The starting design is a nanobody modelled against a ricin B lectin domain-containing protein from Pisolithus.

Target sequence: MAITPGKYRIATALNRERSIGVDPRTNDAHKRVIVVPEDFPIQASLWRVDSTEADGVYLLSVLGADAVDTDAKVFANYGVDSQKWRIGTNSHPDGYFIRRVDNNLTWFLPETTDFTQVELKEHQIGIGKNFLFHFEPLVGDE

Starting nanobody: QVQLQESGGGLVQAGGSLRLSCAASGSVLSDNPVGWYRQAPGKQREFVAISVEDFTIYAGSVKGRFTISRDNAKNTVYLQMNSLEPEDTAVYYCNVNYNRRLYWGQGTQVTVSA

The two are predicted to dock like this:
């Protein structure tokens, strides 16, 4: 299923009540993409999904910072060019995978504890929920 | 076509102040993330200050001394630099993330003498 460009809350398939985002109050231009505490402001987990010319390939940002990876960890950085991400379901009932366009490294969440950083791991046959995320549209704020 | 031009740099003694300006062509600043970065000779470019929505972010070395602000009506972003130190000597660049593309100015030199 293609994702319609727009604004989304991203949740982990491990627990749909747990949001993925950043800590907006740290002094970092290179923010870790993490499981956000429930008391964080909504901007901390308000994602923007933009399409590209390639089907199934998107740009992701949160709080204006572009999602990128460094050393097999996902960050949201200011002051960098946008990175493309392949997002798809492959008929998985529990959500979407988010993967680099040039290899099999895929967003992976090891646990749902607050501040746990999203990592990249090689996607193997038999996708587990650690590799899956829900994109919940945010309406009415256009 | 987005063009950014920094100004306001120069030579100043330690303890002094400067205000940098970054004028943008068109109305590109609006709600887009804007920032100031700096690069000293032989060092990597480092972030100085970023403004996004209701949040401002400062590098630890400048927090409390520098203030980023913007005037969207004038399509200009500012960096007020107080209590300048020799370690602040660098070329300062502004940038904006507009339509998913990162645009940089050409930079303005700030030199802080002991």
């Amino acid at each position: 299923m293609a994702i319609t460009p727009g604004k989304y809350r991203i949740a982990t398939a491990l627990n749909r009540e747990r949001s993925i985002g950043v800590d907006p109050r740290t002094n970092d231009a290179h923010k870790r993409v993490i499981v956000v505490p429930e008391d964080f402001p909504i901007q901390a987990s308000l994602w923007r999904v933009d399409s590209t010319e390639a089907d199934g390939v998107y740009l992701l940002s949160v709080l204006g910072a572009d999602a990128v990876d460094t050393d097999a960890k996902v960050f949201a950085n200011y002051g960098v060019d946008s990175q493309k991400w392949r997002i798809g379901t492959n008929s998985h009932p529990d959500g979407y995978f988010i993967r680099r366009v040039d290899n099999n490294l895929t967003w992976f969440l090891p646990e749902t504890t607050d501040f746990t950083q999203v990592e990249l791991k090689e996607h193997q046959i038999g996708i587990g929920k650690n590799f899956l995320f829900h994109f919940e549209p945010l309406v009415g704020d256009e | 076509q987005v063009q950014l031009q920094e100004s306001g740099g120069g030579l100043v003694q330690a303890g002094g102040s400067l205000r940098l300006s970054c004028a943008a062509s068109g109305s590109v600043l609006s709600d887009n993330p804007v920032g100031w970065y700096r690069q000293a000779p032989g060092k990597q470019r480092e972030f100085v200050a970023i403004s996004v929505e209701d949040f401002t972010i400062y590098a630890g070395s400048v927090k409390g001394r520098f203030t980023i602000s913007r005037d969207n009506a004038k399509n200009t972003v500012y960096l007020q630099m107080n209590s300048l130190e020799p370690e602040d000597t660098a070329v300062y660049y502004c940038n904006v993330n507009y339509n998913r593309r990162l645009y940089w100015g050409q930079g303005t030199q700030v030199t802080v003498s002991a």

Residues are numbered sequentially along each chain, not by an antibody scheme. The nanobody's CDR2 and nearby framework cover the target's Pro24, Asn27, Ala29, Leu63 and Tyr78. CDR1 rests against target Gly64 and Tyr78, while CDR3 reaches Asp50, Asp66, Gly79 and Val80.

All structures and binding changes here are computed, not measured, and reflect how a prediction rates each variant's interface. Each candidate is built on and compared with the baseline, the best design so far.

## Position 55

What happens when CDR2's phenylalanine 55 is changed to valine? The mutation is predicted to destabilize the complex greatly. Phe55 lies against target Pro24, Gln43 and Leu63, and the valine candidate cannot be placed reliably. A short side chain probably cannot span that patch.

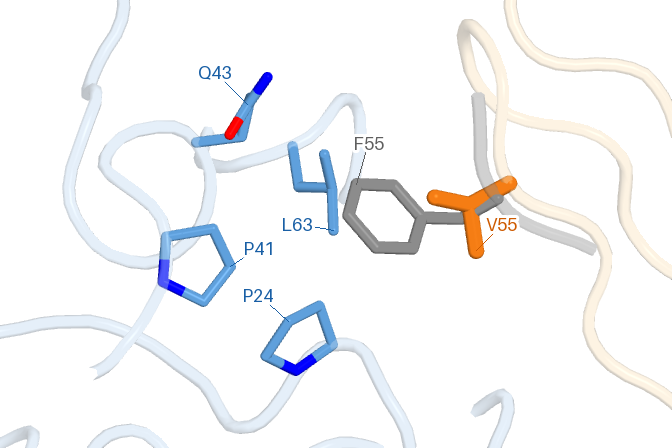
Phenylalanine 55 to valine near target Pro24, Gln43 and Leu63, with the old side chain gray, the new one orange and target residues blue. In every panel, a dashed line is a polar contact in that particular model; only those that persist from model to model count as bonds in the text.

## Position 102

How does leucine 102 to methionine fare in CDR3? It is predicted to destabilize the complex. Leu102 covers target Gly79 and Val80. Methionine is also nonpolar, but its flexible chain may settle there less readily, though the modelled arrangement is too uncertain to tell.

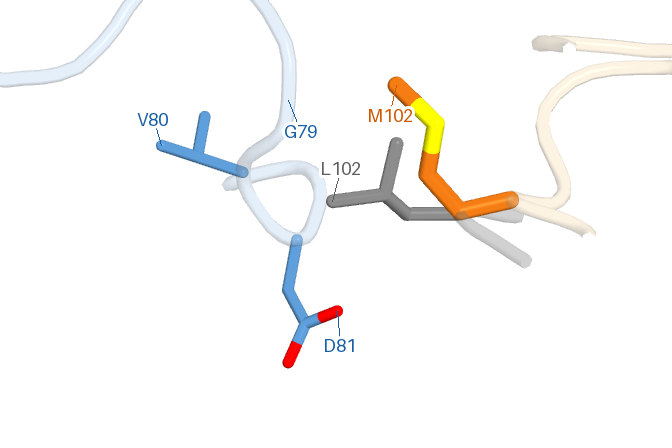
Leucine 102 to methionine beside target Gly79, Val80 and Asp81.

## Positions 33 and 57

What about proline 33 to isoleucine in CDR1, with isoleucine 57 to valine in CDR2? A large destabilization is predicted. Both original residues touch target Tyr78, with Pro33 also meeting Gly64 and Ile57 meeting Asn27. No dependable pose emerges, and either a loosened CDR1 or the shorter valine could be responsible.

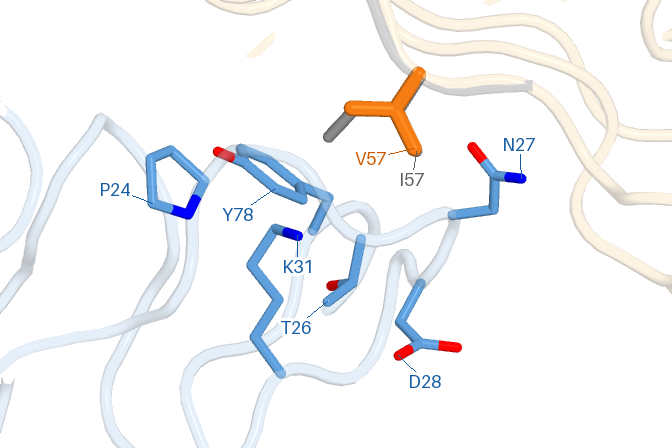
Isoleucine 57 to valine near target Asn27, Lys31 and Tyr78.

## Positions 55 and 102

What if phenylalanine 55 to valine comes with leucine 102 to aspartate? The pair is predicted to destabilize the complex severely, and its placement is uncertain. Besides removing the ring from target Pro24 and Leu63, it puts a charge where leucine covered target Val80. Val55 alone already fares badly, so the aspartate's share is unknown.

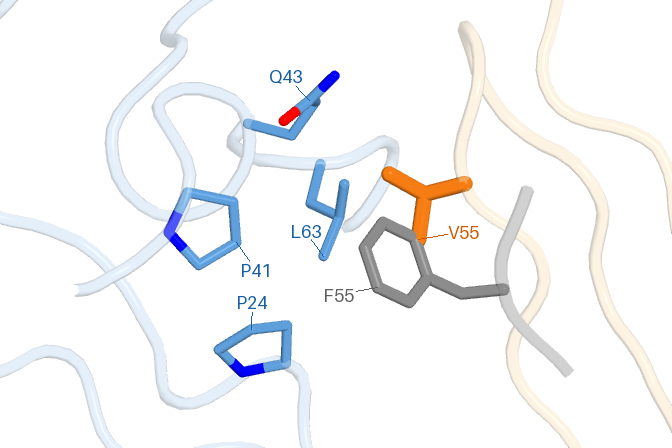
Phenylalanine 55 to valine near target Pro24, Gln43 and Leu63.

## Position 50

What does isoleucine 50 to leucine do in CDR2? The prediction is a much less stable complex. Ile50 nestles against target Ala29 and Tyr78. Leucine is the same size but branches farther from the backbone, so shape probably matters here, although there is no trustworthy pose to confirm it.

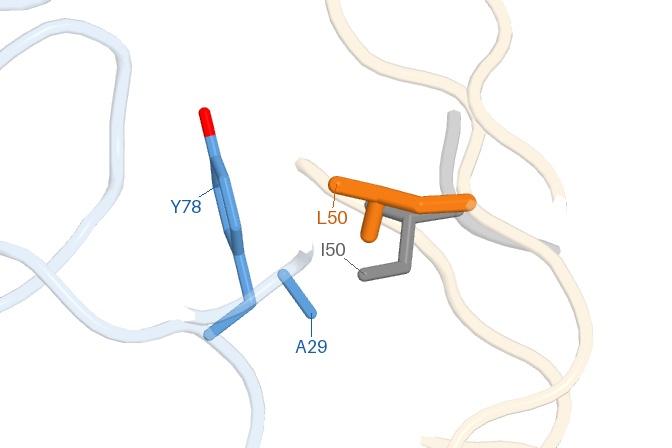
Isoleucine 50 to leucine beside target Ala29 and Tyr78.

## Positions 52 and 100

How do valine 52 to alanine in CDR2 and arginine 100 to leucine in CDR3 fare? Together they are predicted to destabilize the complex. Val52 touches target Leu63 and Tyr78, while Arg100 forms salt bridges with target Asp50 and Asp66. Alanine offers less surface and leucine has no charge, but the pose is unresolved and their effects cannot be separated.

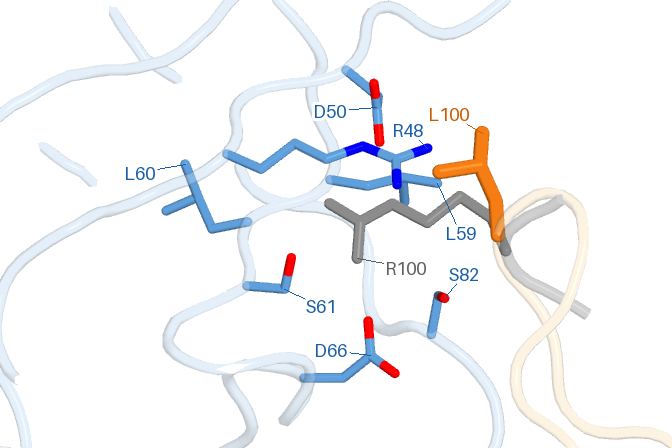
Arginine 100 to leucine near target Arg48, Asp50, Leu59 and Asp66.

## Positions 95 and 100

What follows from asparagine 95 to threonine and arginine 100 to lysine, both in CDR3? The candidate is predicted to destabilize the complex strongly and has no clear placement. Asn95 only grazes target Gly79. Lysine keeps the positive charge but may not reproduce arginine's hydrogen bonds to target Ser61 and the Arg48 and Leu59 backbones. Either mutation could be the cause.

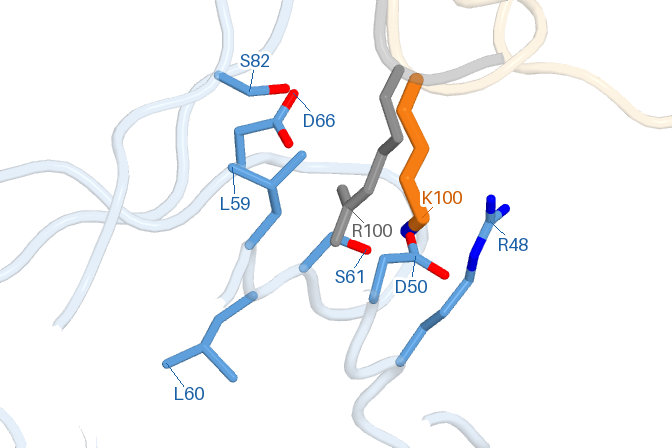
Arginine 100 to lysine near target Asp50, Ser61 and Asp66.

## Positions 100 and 102

And arginine 100 to leucine with leucine 102 to phenylalanine? Predicted stability falls sharply. Arginine's salt bridges to target Asp50 and Asp66 become impossible, and a bulkier ring replaces the leucine at target Gly79 and Val80. Crowding is plausible, but the model offers no firm geometry.

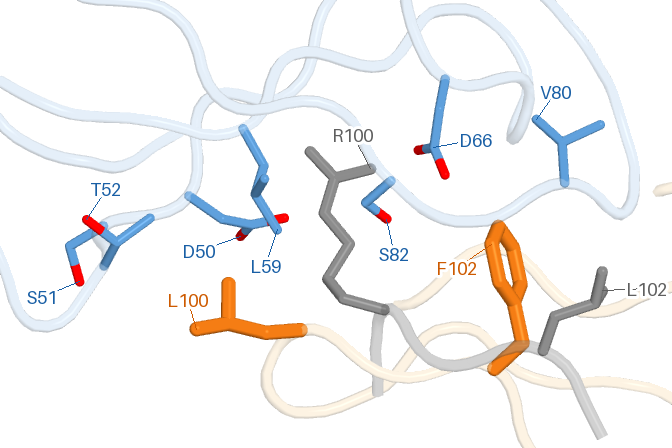
Arginine 100 to leucine and leucine 102 to phenylalanine near target Asp50, Leu59, Asp66 and Val80.

## Position 55 again

How does phenylalanine 55 to isoleucine compare? It is predicted to destabilize the complex substantially, leaving the pose in doubt. As with valine, a branched hydrocarbon seems a poor substitute for a flat aromatic ring against target Pro24 and Leu63.

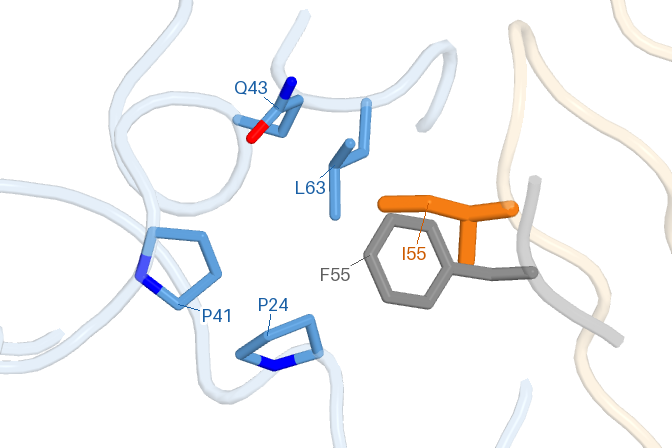
Phenylalanine 55 to isoleucine near target Pro24, Gln43 and Leu63.

## Positions 95 and 102

What comes of asparagine 95 to arginine with leucine 102 to alanine? Predicted stability is essentially unchanged. Arg95 still only brushes target Gly79, and Ala102 gives up leucine's contacts. The nanobody shifts, bringing its Arg45 onto target Val80 and its Tyr37 and Phe47 to target Tyr78, while its Ile50 and Val52 each lose some contact. These changes may cancel, and the starting design remains the baseline.

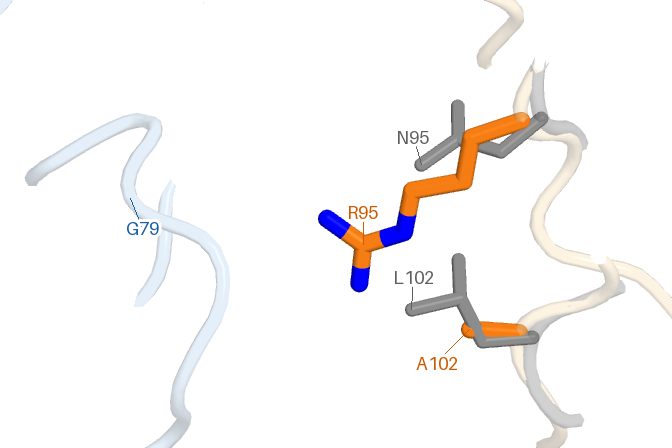
Asparagine 95 to arginine and leucine 102 to alanine, with target Gly79.

## Position 97

What is the effect of asparagine 97 to lysine in CDR3? This mutation is predicted to stabilize the complex greatly. A hydrogen bond to target Asp66 becomes a salt bridge, and the charge pairing probably explains the gain, even though nanobody Arg100 loses its bond to the target's Arg48 backbone. Lys97 enters the baseline.

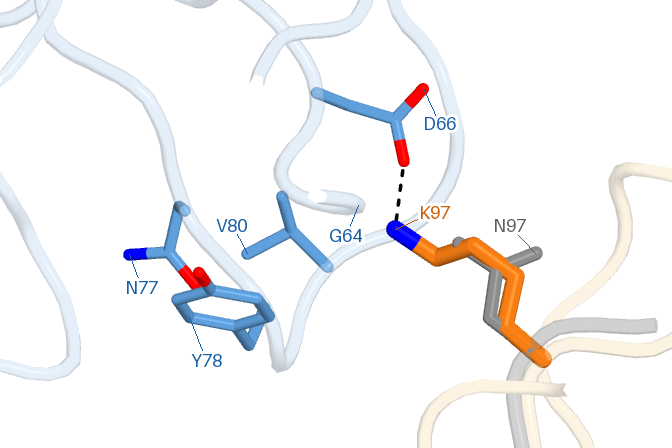
Asparagine 97 to lysine near target Asp66, Asn77 and Val80.

## Position 95

Where does asparagine 95 to glutamate lead? Destabilization is predicted. Asn95 now skims target Tyr78, and Glu95 skims Gly79, which explains little. Elsewhere, nanobody Lys63 gains contact with target Asn27 as Phe47 loses it, and the Arg100 backbone releases target Ser82. Negative charge may be unwelcome on this partly acidic surface.

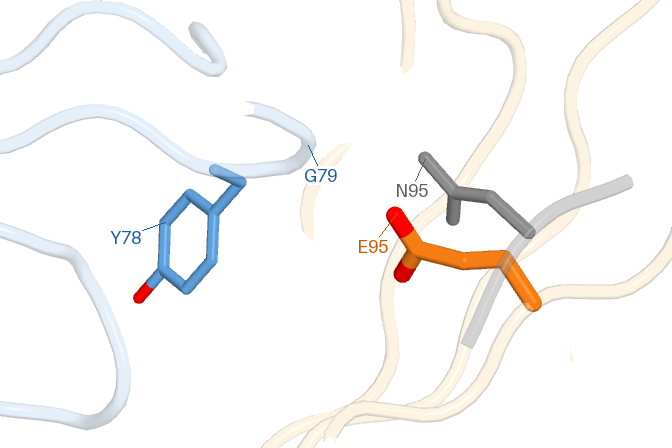
Asparagine 95 to glutamate beside target Tyr78 and Gly79.

## Positions 52 and 57

How does CDR2 respond to valine 52 to tyrosine with isoleucine 57 to leucine? The pair is predicted to stabilize the complex. Tyr52 keeps target Leu63 and trades Tyr78 for Gly64, where the lack of a side chain may let a ring lie close. Leu57 keeps target Tyr78 and trades Asn27 for Lys31. Nanobody Arg100 also rearranges, pairing with target Glu53 but approaching Lys84. Neither mutation can take sole credit, and both join the baseline.

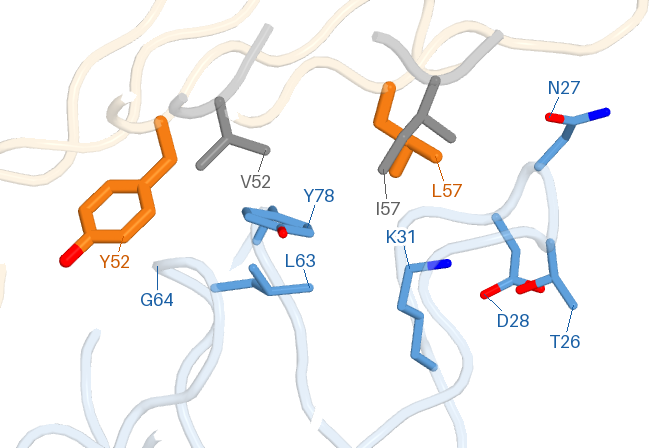
Valine 52 to tyrosine and isoleucine 57 to leucine near target Lys31, Leu63, Gly64 and Tyr78.

## Positions 33 and 52

What about proline 33 to valine with tyrosine 52 to isoleucine? The complex is predicted to be heavily destabilized. Val33 retains proline's contact with target Gly64, but Ile52 hardly reaches Leu63 and Gly64, and nanobody Leu57 leaves target Lys31. Losing the ring is a likely cause, though losing proline's rigidity may contribute.

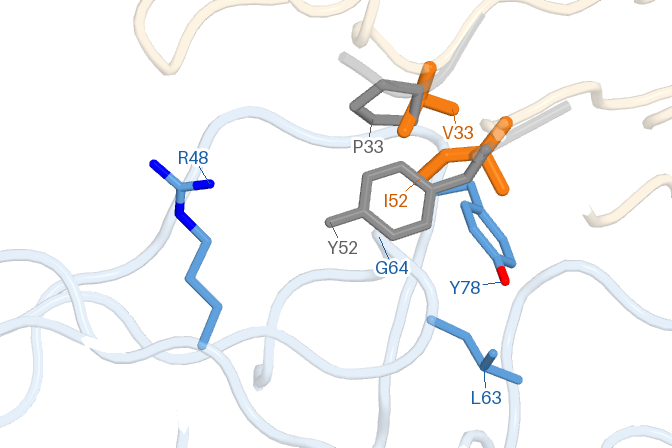
Proline 33 to valine and tyrosine 52 to isoleucine near target Leu63, Gly64 and Tyr78.

## Positions 55 and 100

What happens with phenylalanine 55 to tyrosine and arginine 100 to glycine? The prediction is a more stable complex. Tyr55 keeps a ring against target Pro24 and Leu63 and adds hydrogen bonds to Lys31 and the Pro24 backbone. Gly100 gives up the salt bridge to target Glu53 but removes a positive charge near Lys84, while preserving a backbone bond with Ser82. The nanobody also gains hydrogen bonds from its Asp31 backbone to target Arg48 and from its Lys63 to target Asn27. Either mutation or both may help, and the baseline takes both.

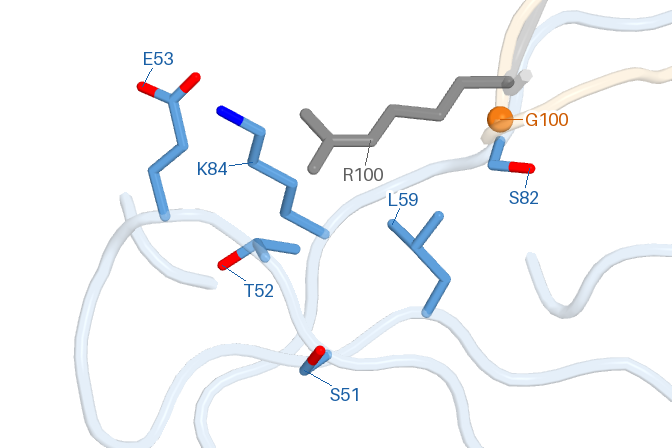
Arginine 100 to glycine near target Glu53, Leu59, Ser82 and Lys84.

## Position 52

What does tyrosine 52 to leucine do? It is predicted to destabilize the complex sharply. Leucine holds target Leu63 but misses Gly64. Nanobody Glu53 also loses its salt bridge to target Lys7, and Lys63 its hydrogen bond to target Asn27. This lone mutation suggests that the ring supports the surrounding interface.

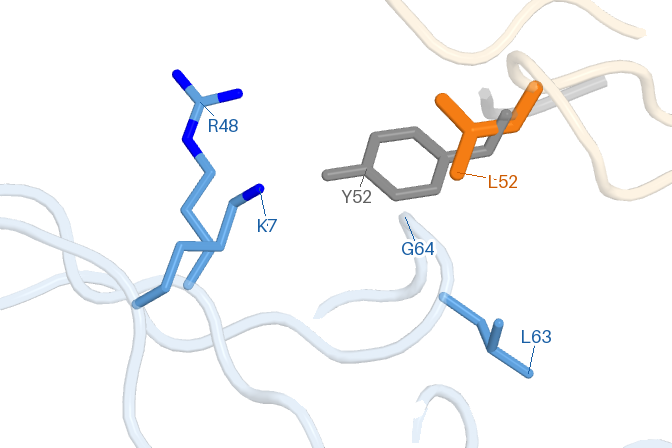
Tyrosine 52 to leucine near target Lys7, Leu63 and Gly64.

## Positions 33 and 100

How do proline 33 to isoleucine and glycine 100 to glutamine fare? They are predicted to destabilize the complex. Ile33 touches target Tyr78 instead of Gly64, and Gln100 meets target Asp50 and Leu59 but loses the backbone bond with Ser82. The backbones of nanobody Asp31 and Leu102 also release target Arg48 and Asp81. The new contacts apparently do not repay these losses, and neither mutation is kept.

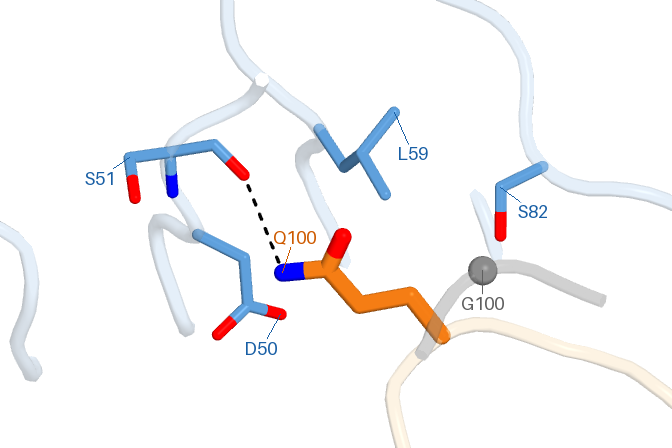
Glycine 100 to glutamine near target Asp50, Leu59 and Ser82.

## What the predictions favor

The best design carries Tyr52, Tyr55, Leu57, Lys97 and Gly100. It is confidently modelled and predicted to form a far more stable complex than the start.

Final sequence: QVQLQESGGGLVQAGGSLRLSCAASGSVLSDNPVGWYRQAPGKQREFVAISYEDYTLYAGSVKGRFTISRDNAKNTVYLQMNSLEPEDTAVYYCNVKYNGRLYWGQGTQVTVSA

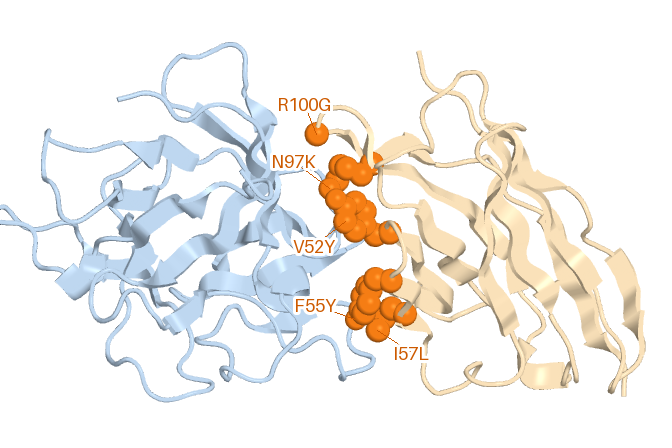
The final complex, with the target pale blue, the nanobody pale orange and side chains that differ from the start as orange spheres.

The predictions favor a positive side chain at nanobody position 97, facing target Asp66, the clearest gain from a single mutation. They also favor aromatic rings in CDR2: tyrosine at 52 over target Leu63 and Gly64, and at 55 a ring against target Pro24 and Leu63, where tyrosine adds hydrogen bonds.

Nonpolar Ile50 and Leu57 cover target Tyr78, Pro33 meets Gly64, and Leu102 covers Gly79 and Val80. Glycine suffices at 100, where the backbone bonds to target Ser82, though the evidence for Gly100, Leu57 and Pro33 comes only from paired mutations.

The predictions argue against branched aliphatic residues in place of either ring, leucine at 50, methionine at 102 and glutamate at 95.